Mutating a helical minibinder against Csm2

The target was Csm2 from Ligilactobacillus, a small subunit of a type III CRISPR interference complex. The site was a mostly helical surface on which hydrophobic and aromatic side chains lay among charged and polar ones.

The target sequence was: MNEEIETSRVNFNKKGYVKSAENVIRFLKDENFHVVTNRKNGKGDYLTMSAIRNILSETSAIYDTVRSQGVETARIKLSYLKVKLVYQSGRNAAVKRFVKVSNLLGALDEVNEYYEKPEEKDWIILFCRYMEALVAYFKYYGGKD

The starting design, a minibinder of 63 residues, was: MESELEQAERSLRYMERQLARYREKRRRSPGEFTPSDASVLRSLPQAIEEVKAIIAELRAAEQ

Predicted starting complex, target first:
């Protein structure tokens, strides 16, 4: 792919998030879901279903929480998820690339713009659906365990 | 632009404020303390400790 997806241009809204998720995964597929960490031998890290599944389990909990327990409890879980994303990015370069290209931290910042506003619940749900779309496209385009 | 460490530290401060808020609610307003509130108090202390450990790791990596 000759064009990079600008990480600041992720269209995080109700109509655009599925296409954004597909574009992210297609971009990463063009990189073979791989980030070189040792330039001398070309070895590096791969984005795996296991790495993404850890993030998905948190998103599933957040989705259930916002619908059953409320926005305040979900907001706390989102703060924890943000730290988990930073942590996993530091341990796997392919996860770091995934988080950067998908702009997941920027998406979380956008959800936070609705802090204590009536729209906050819908934006938390949108974030969770974006994560689901990323996982679905990762599997569709041949992501590996 | 906020660094990954700065973002984790901001999240920790928020989580710690929430823990203190829920504990105070339990002490001052037990009749208003819901099962959802109790779920937060059961899980949040461990999550905070995990975040502190992650922050310590990120700080060491900057050295």
């Amino acid at each position: 792919m000759n064009e990079e997806i600008e990480t600041s241009r992720v269209n995080f809204n109700k109509k655009g998030y599925v296409k954004s998720a597909e574009n992210v995964i297609r971009f990463l597929k063009d990189e073979n879901f791989h980030v070189v960490t040792n330039r001398k031998n070309g070895k590096g890290d791969y984005l795996t279903m296991s790495a993404i599944r850890n993030i998905l389990s948190e998103t599933s909990a957040i989705y259930d929480t916002v619908r059953s327990q409320g926005v305040e409890t979900a907001r706390i879980k989102l703060s924890y998820l943000k730290v988990k994303l930073v942590y996993q990015s530091g341990r796997n370069a392919a996860v770091k690339r995934f988080v950067k290209v998908s702009n997941l931290l920027g998406a979380l910042d956008e959800v936070n713009e609705y802090y204590e506003k009536p729209e906050e619940k819908d934006w938390i749900i949108l974030f969770c659906r974006y994560m689901e779309a990323l996982v679905a496209y990762f599997k569709y385009y041949g992501g590996k365990d | 632009m906020e660094s990954e460490l700065e973002q984790a530290e901001r999240s920790l401060r928020y989580m710690e404020r929430q823990l203190a808020r829920y504990r105070e609610k339990r002490r001052r307003s037990p009749g208003e303390f819901t099962p959802s509130d109790a779920s937060v108090l059961r899980s949040l202390p461990q999550a905070i400790e995990e975040v502190k450990a992650i922050i310590a790791e990120l700080r060491a990596a900057e050295q």

The structures and outcomes reported here are predictions from a model, plausible but not checked by experiment.

Along the site ran target residues I76, S79, Y80, V83, V86 and Y87, bordered by Q69, E72, T73, R75 and K82. The binder laid two helices against them, the first using positions from 4 to 22 and the second positions from 36 to 58. Each round made a single mutation in the binder and compared the result with the working design, the best one found up to then.

In round 1, Q to R at position 18 ranked worse. The glutamine, in the first helix, had rested against target I76, whereas with arginine the model could not place the binder reliably. A longer, charged side chain may have been awkward beside this hydrophobic residue, but there were no dependable contacts to show it.

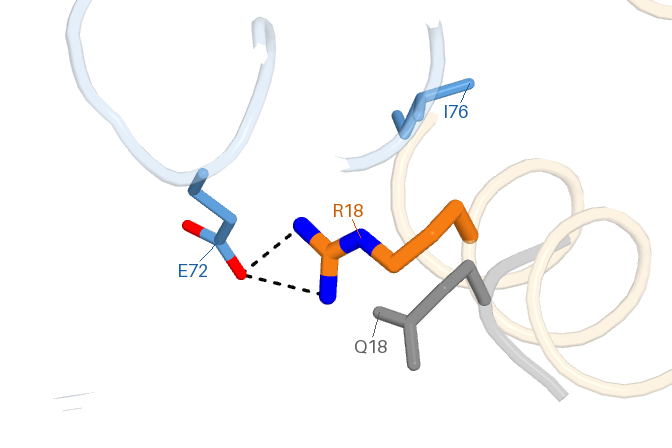
Q to R at position 18 near target E72 and I76, with the old side chain in gray, the new one in orange and the target's residues in blue. Each close-up shows one of several predicted models, with close polar atoms joined by dashes; the text follows the consensus of the predictions, so the two can differ.

Round 2 introduced S to T at position 11, in the first helix, and left the ranking about the same. The serine had touched target S79. Threonine, which keeps a hydroxyl and adds a methyl group, reached V83 as well, while binder Y14 lost touch with target R75. The extra methyl seemed tolerable, but the working design retained serine.

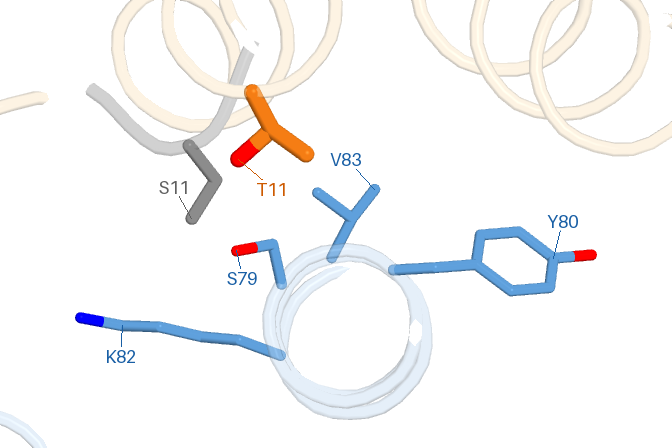
S to T at position 11, with target S79, Y80, K82 and V83.

Y to K at position 14, in round 3, was predicted to impair binding. The tyrosine had spread from the first helix across target R75, I76 and S79, and the lysine variant gave no trustworthy arrangement of the two proteins. Lysine probably could not replace the broad ring, and its charge would have been unwelcome near R75.

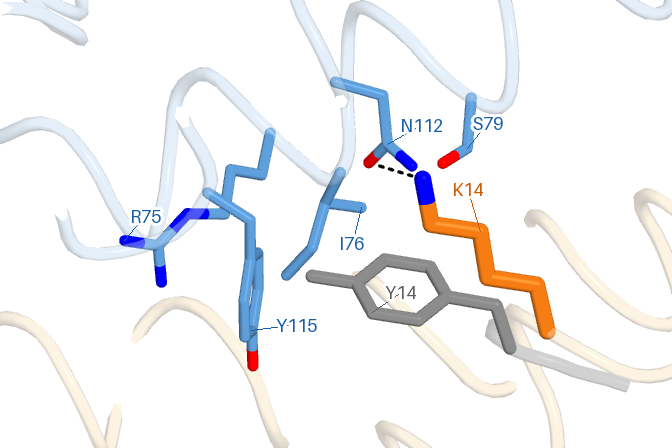
Y to K at position 14, with target R75, I76, S79, N112 and Y115.

Round 4 tested R to W at position 10, which ranked worse. The arginine, also in the first helix, had sat close to the like charge of target K82. Tryptophan removed that potential repulsion, yet the binder's placement became uncertain. The starting contacts did not explain the loss.

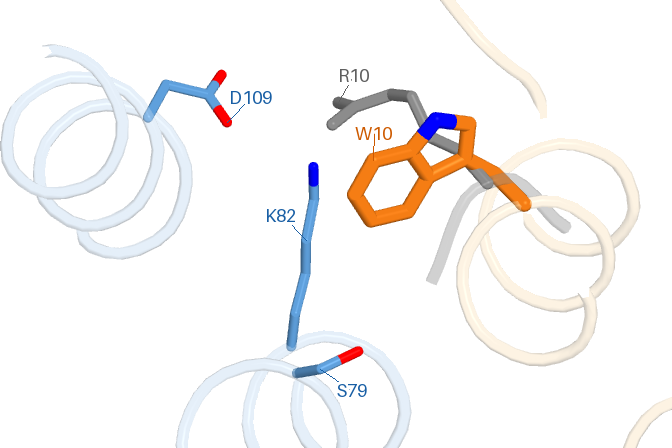
R to W at position 10, with target S79, K82 and D109.

With S to F at position 11, the design in round 5 was predicted to bind worse. Serine had fitted against target S79, but with phenylalanine no convincing complex emerged. Since threonine had been tolerated, the likely difficulty was the bulk of a ring where the helix came close to the target.

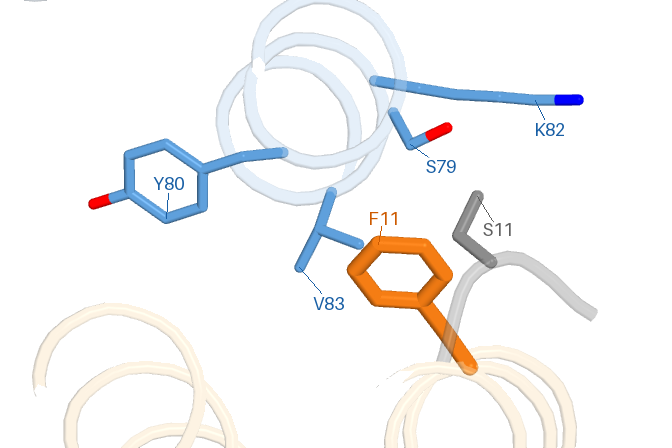
S to F at position 11, with target S79, Y80, K82 and V83.

Round 6 made the mutation A to K at position 47, in the second helix, and the design ranked far better. Both residues lay against target Y80, although the long hydrocarbon stem of lysine can cover more of an aromatic ring than the methyl of alanine. On the first helix, binder S11 gained a hydrogen bond to the backbone of target S79, and binder Y14 lost contact with S79. A closer fit to Y80 and a small reseating of the binder may both have contributed. K47 was carried into the working design.

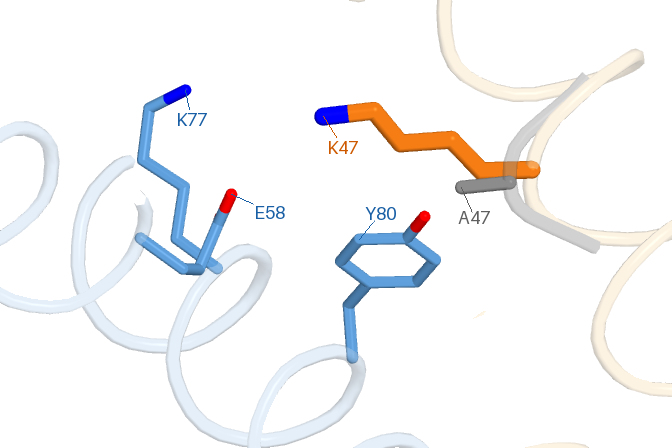
A to K at position 47, with target E58, K77 and Y80.

In round 7, M to F at position 15 was predicted to impair binding severely. The methionine had extended from the first helix to target S79 and Y80, and its replacement left the model unsure where the binder sat. Both side chains are hydrophobic, so shape was the likelier cause: a rigid ring cannot bend into a space as methionine can.

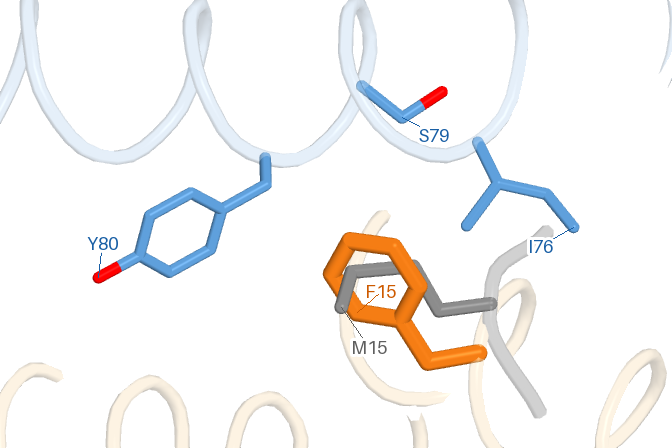
M to F at position 15, with target I76, S79 and Y80.

E to A at position 57 ranked worse in round 8. In the working design of that stage, this glutamate near the end of the second helix leaned on target Y87 and formed a salt bridge with R91. Alanine only grazed Y87 and had no charge to offer R91, which suggested that reach, and perhaps charge, mattered here.

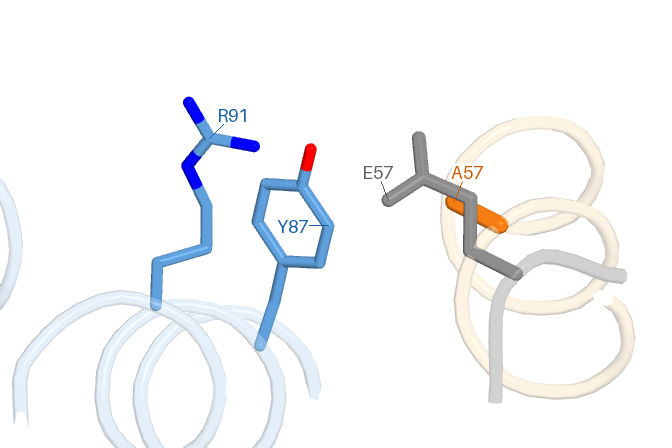
E to A at position 57, with target Y87 and R91.

Round 9 tried S to R at position 11, and the design was predicted to bind far worse. The serine was by then hydrogen bonded to the backbone of target S79, while the arginine variant could not be positioned with any certainty. Like phenylalanine, arginine was probably too large, and it also brought a positive charge toward target K82.

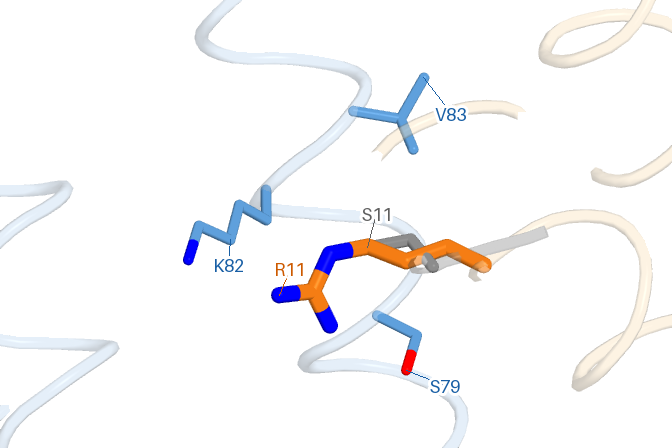
S to R at position 11, with target S79, K82 and V83.

The mutation in round 10, M to G at position 15, ranked far worse. Glycine had no side chain to fill the space beside target S79 and Y80, and no reliable complex was predicted. It also tends to destabilize helices. Together with round 7, this suggested that the position needed a substantial but flexible side chain.

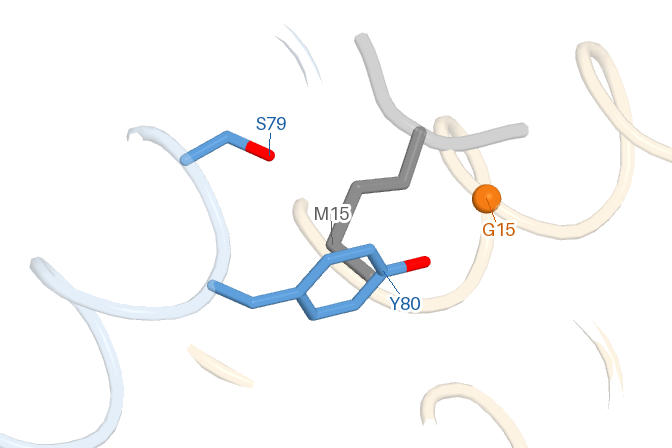
M to G at position 15, with target S79 and Y80.

In round 11, Q to E at position 7 was predicted to impair binding. The glutamine, early in the first helix, lay along target K82. Glutamate kept that contact but put its negative charge near target D109. Repulsion from D109 plausibly outweighed any attraction to the lysine.

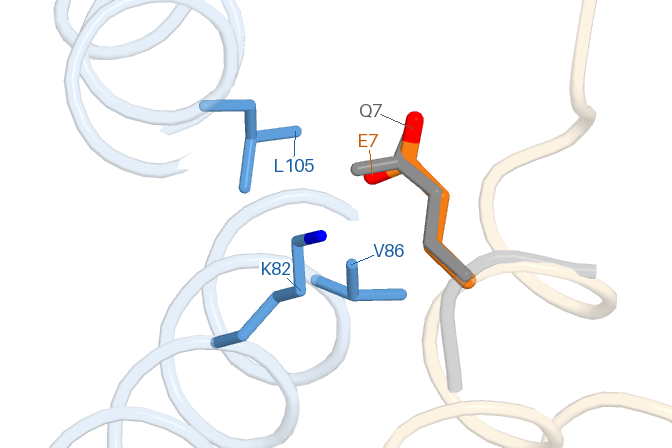
Q to E at position 7, with target K82, V86 and L105.

Q to L at position 7, in round 12, was predicted to improve binding. Leucine preserved the contact with target K82 and added one with L105. Read alongside the glutamate result, this implied that the stem of K82 and the neighbouring L105 formed a hydrophobic patch, better served by a nonpolar side chain than by a polar or acidic one. L7 joined K47 in the working design.

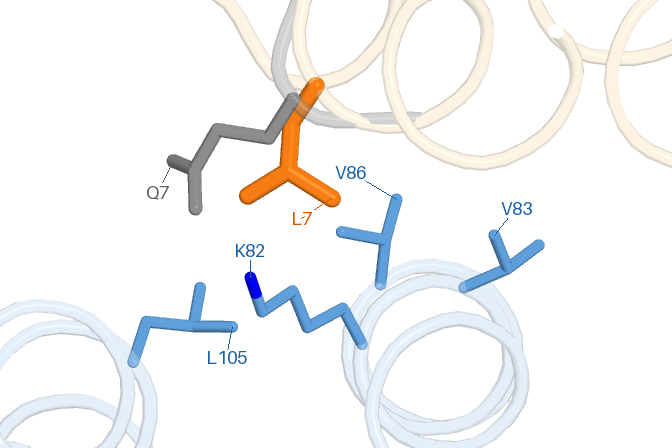
Q to L at position 7, with target K82, V83, V86 and L105.

Round 13 introduced L to F at position 44, in the second helix, which ranked worse. The leucine had nestled against target I76, and phenylalanine touched both I76 and K77. Binder L7 also picked up target V86, and binder Y14 regained S79. These added contacts did not account for the decline, though the larger ring may have shifted the helices into a poorer fit.

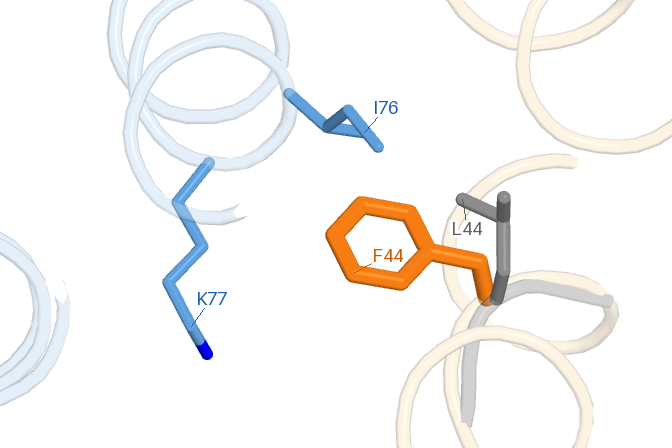
L to F at position 44, with target I76 and K77.

In round 14, E to D at position 57 gave a design predicted to bind worse. The glutamate now made only glancing contact with target Y87, as did the aspartate, so the contacts offered no explanation. With alanine also disfavored, the length of glutamate may have mattered, and aspartate is in addition a poorer helix former.

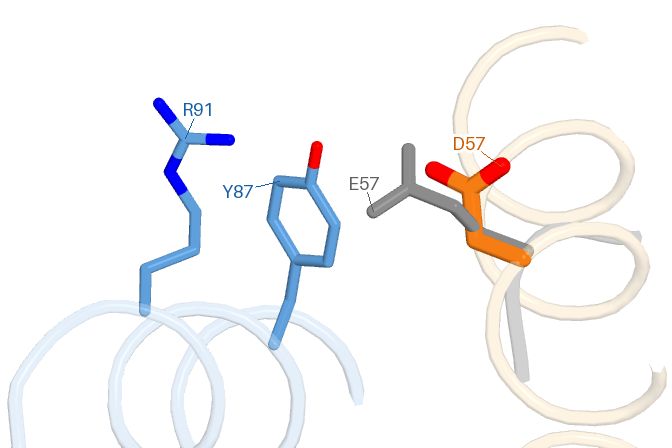
E to D at position 57, with target Y87 and R91.

Round 15 repeated Q to R at position 18 on the updated working design, where it ranked far worse. This time the arginine could be seen keeping the contact with target I76 and forming a salt bridge with E72. However, binder R21 lost its own bridge to E72, and binder M15 drew away from target S79. The new arginine appeared to displace an existing partner and disturb the first helix, which might also have happened in round 1.

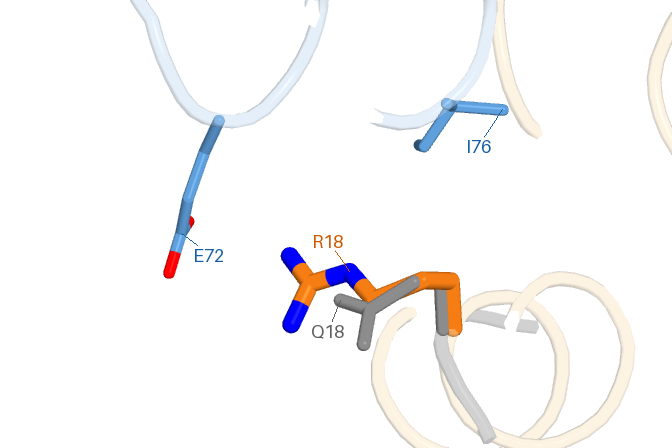
Q to R at position 18, with target E72 and I76.

A to E at position 61, in round 16, was predicted to impair binding. Neither residue, at the far end of the second helix, made lasting contact with the target, so the interface gave no reason for the result. A negative charge near the C-terminus may have acted on the binder itself.

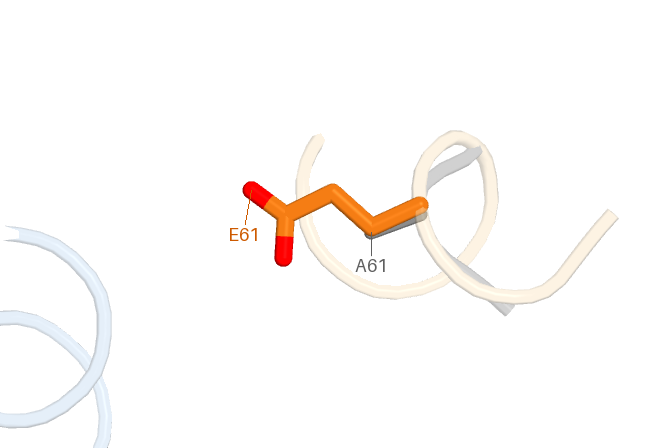
A to E at position 61, with no target residue close enough to be drawn.

Round 17 tested S to A at position 39, with essentially no change in predicted binding. Although this position lay in the second helix, neither side chain engaged the target consistently, in keeping with the neutral result. The serine stayed.

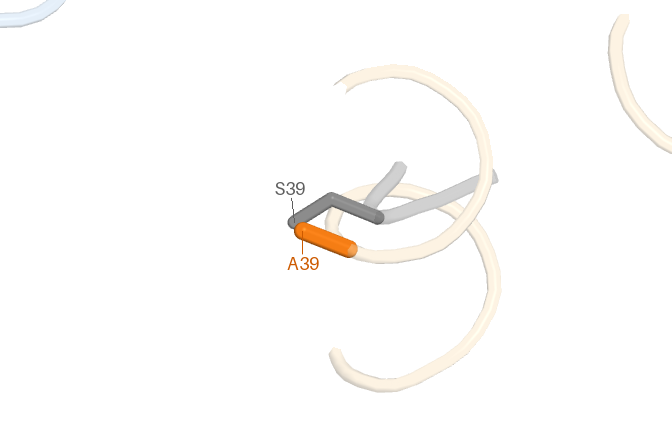
S to A at position 39, with no target residue near enough to show.

In round 18, S to A at position 11 ranked worse. Alanine still touched target S79 but could not hydrogen bond to its backbone. Binder L7 gained contacts with target V83 and V86, while binder M15 lost S79 and binder L58 lost V86. Small size alone was apparently insufficient: of the replacements tried here, only threonine had kept a hydroxyl, and only threonine had held its rank.

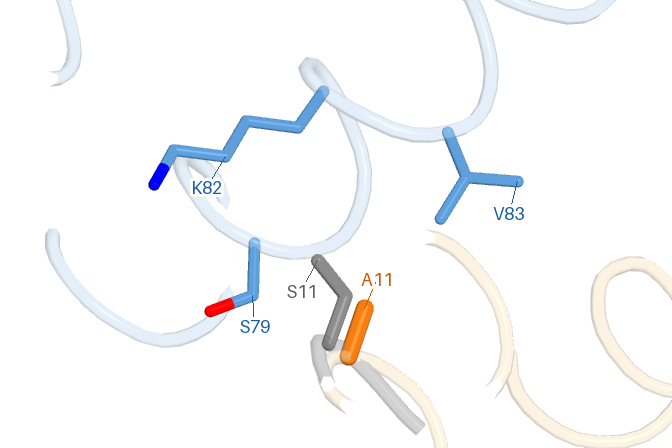
S to A at position 11, with target S79, K82 and V83.

S to N at position 36 ranked about the same in round 19. The serine, near the start of the second helix, had touched target Q69 and hydrogen bonded to it. Asparagine kept the contact without the bond, suggesting that this peripheral bond contributed little. The mutation was not carried forward.

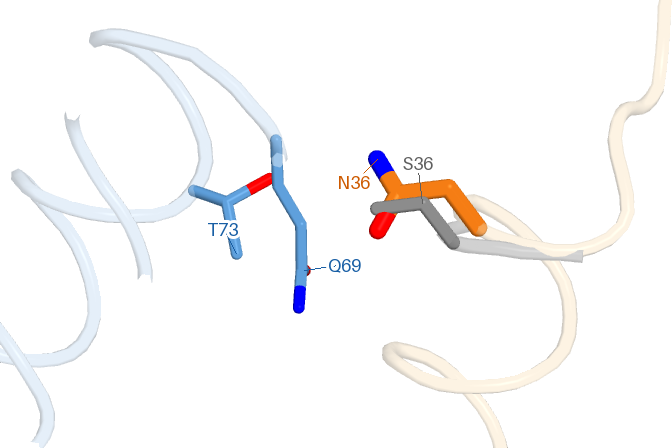
S to N at position 36, with target Q69 and T73.

The best design overall combined A to K at position 47 with Q to L at position 7. It ranked far better than the start, and its interface was predicted with confidence.

Its sequence was: MESELELAERSLRYMERQLARYREKRRRSPGEFTPSDASVLRSLPQKIEEVKAIIAELRAAEQ

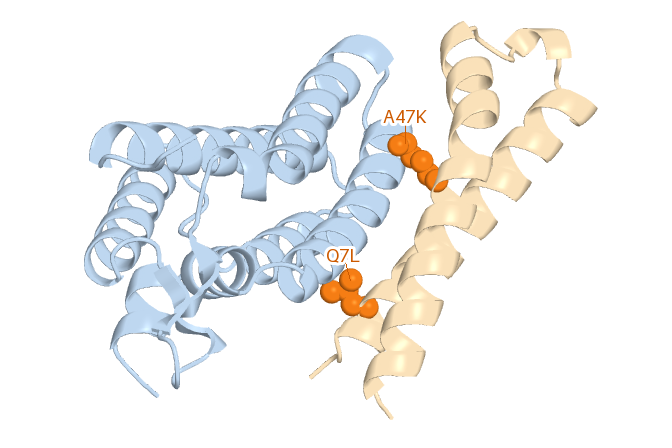
The whole final complex, with the target in pale blue, the binder in pale orange and the side chains that differ from the start as orange spheres.

Taken together, the predictions favored a binder that covered target I76, S79 and Y80 with closely fitted side chains. On the binder's first helix, this meant a small hydroxyl-bearing residue at position 11, an aromatic ring at 14, flexible methionine at 15 and glutamine at 18, leaving R21 to pair with target E72. Position 7 favored hydrophobic leucine against target K82 and L105. On the second helix, the predictions favored long lysine at 47 against target Y80, leucine at 44 against I76 and glutamate at 57 near Y87. Binder E50, V51, I54 and L58 continued the interface over target Y80, V83, V86 and Y87, but were never varied.

The predictions disfavored bulky residues or loss of the hydroxyl at binder position 11, phenylalanine at 15 or 44, glycine at 15, lysine at 14, tryptophan at 10, glutamate at 7 or 61, and shorter side chains at 57. They also disfavored arginine at 18, where a new salt bridge to the target came at the expense of one the binder already had.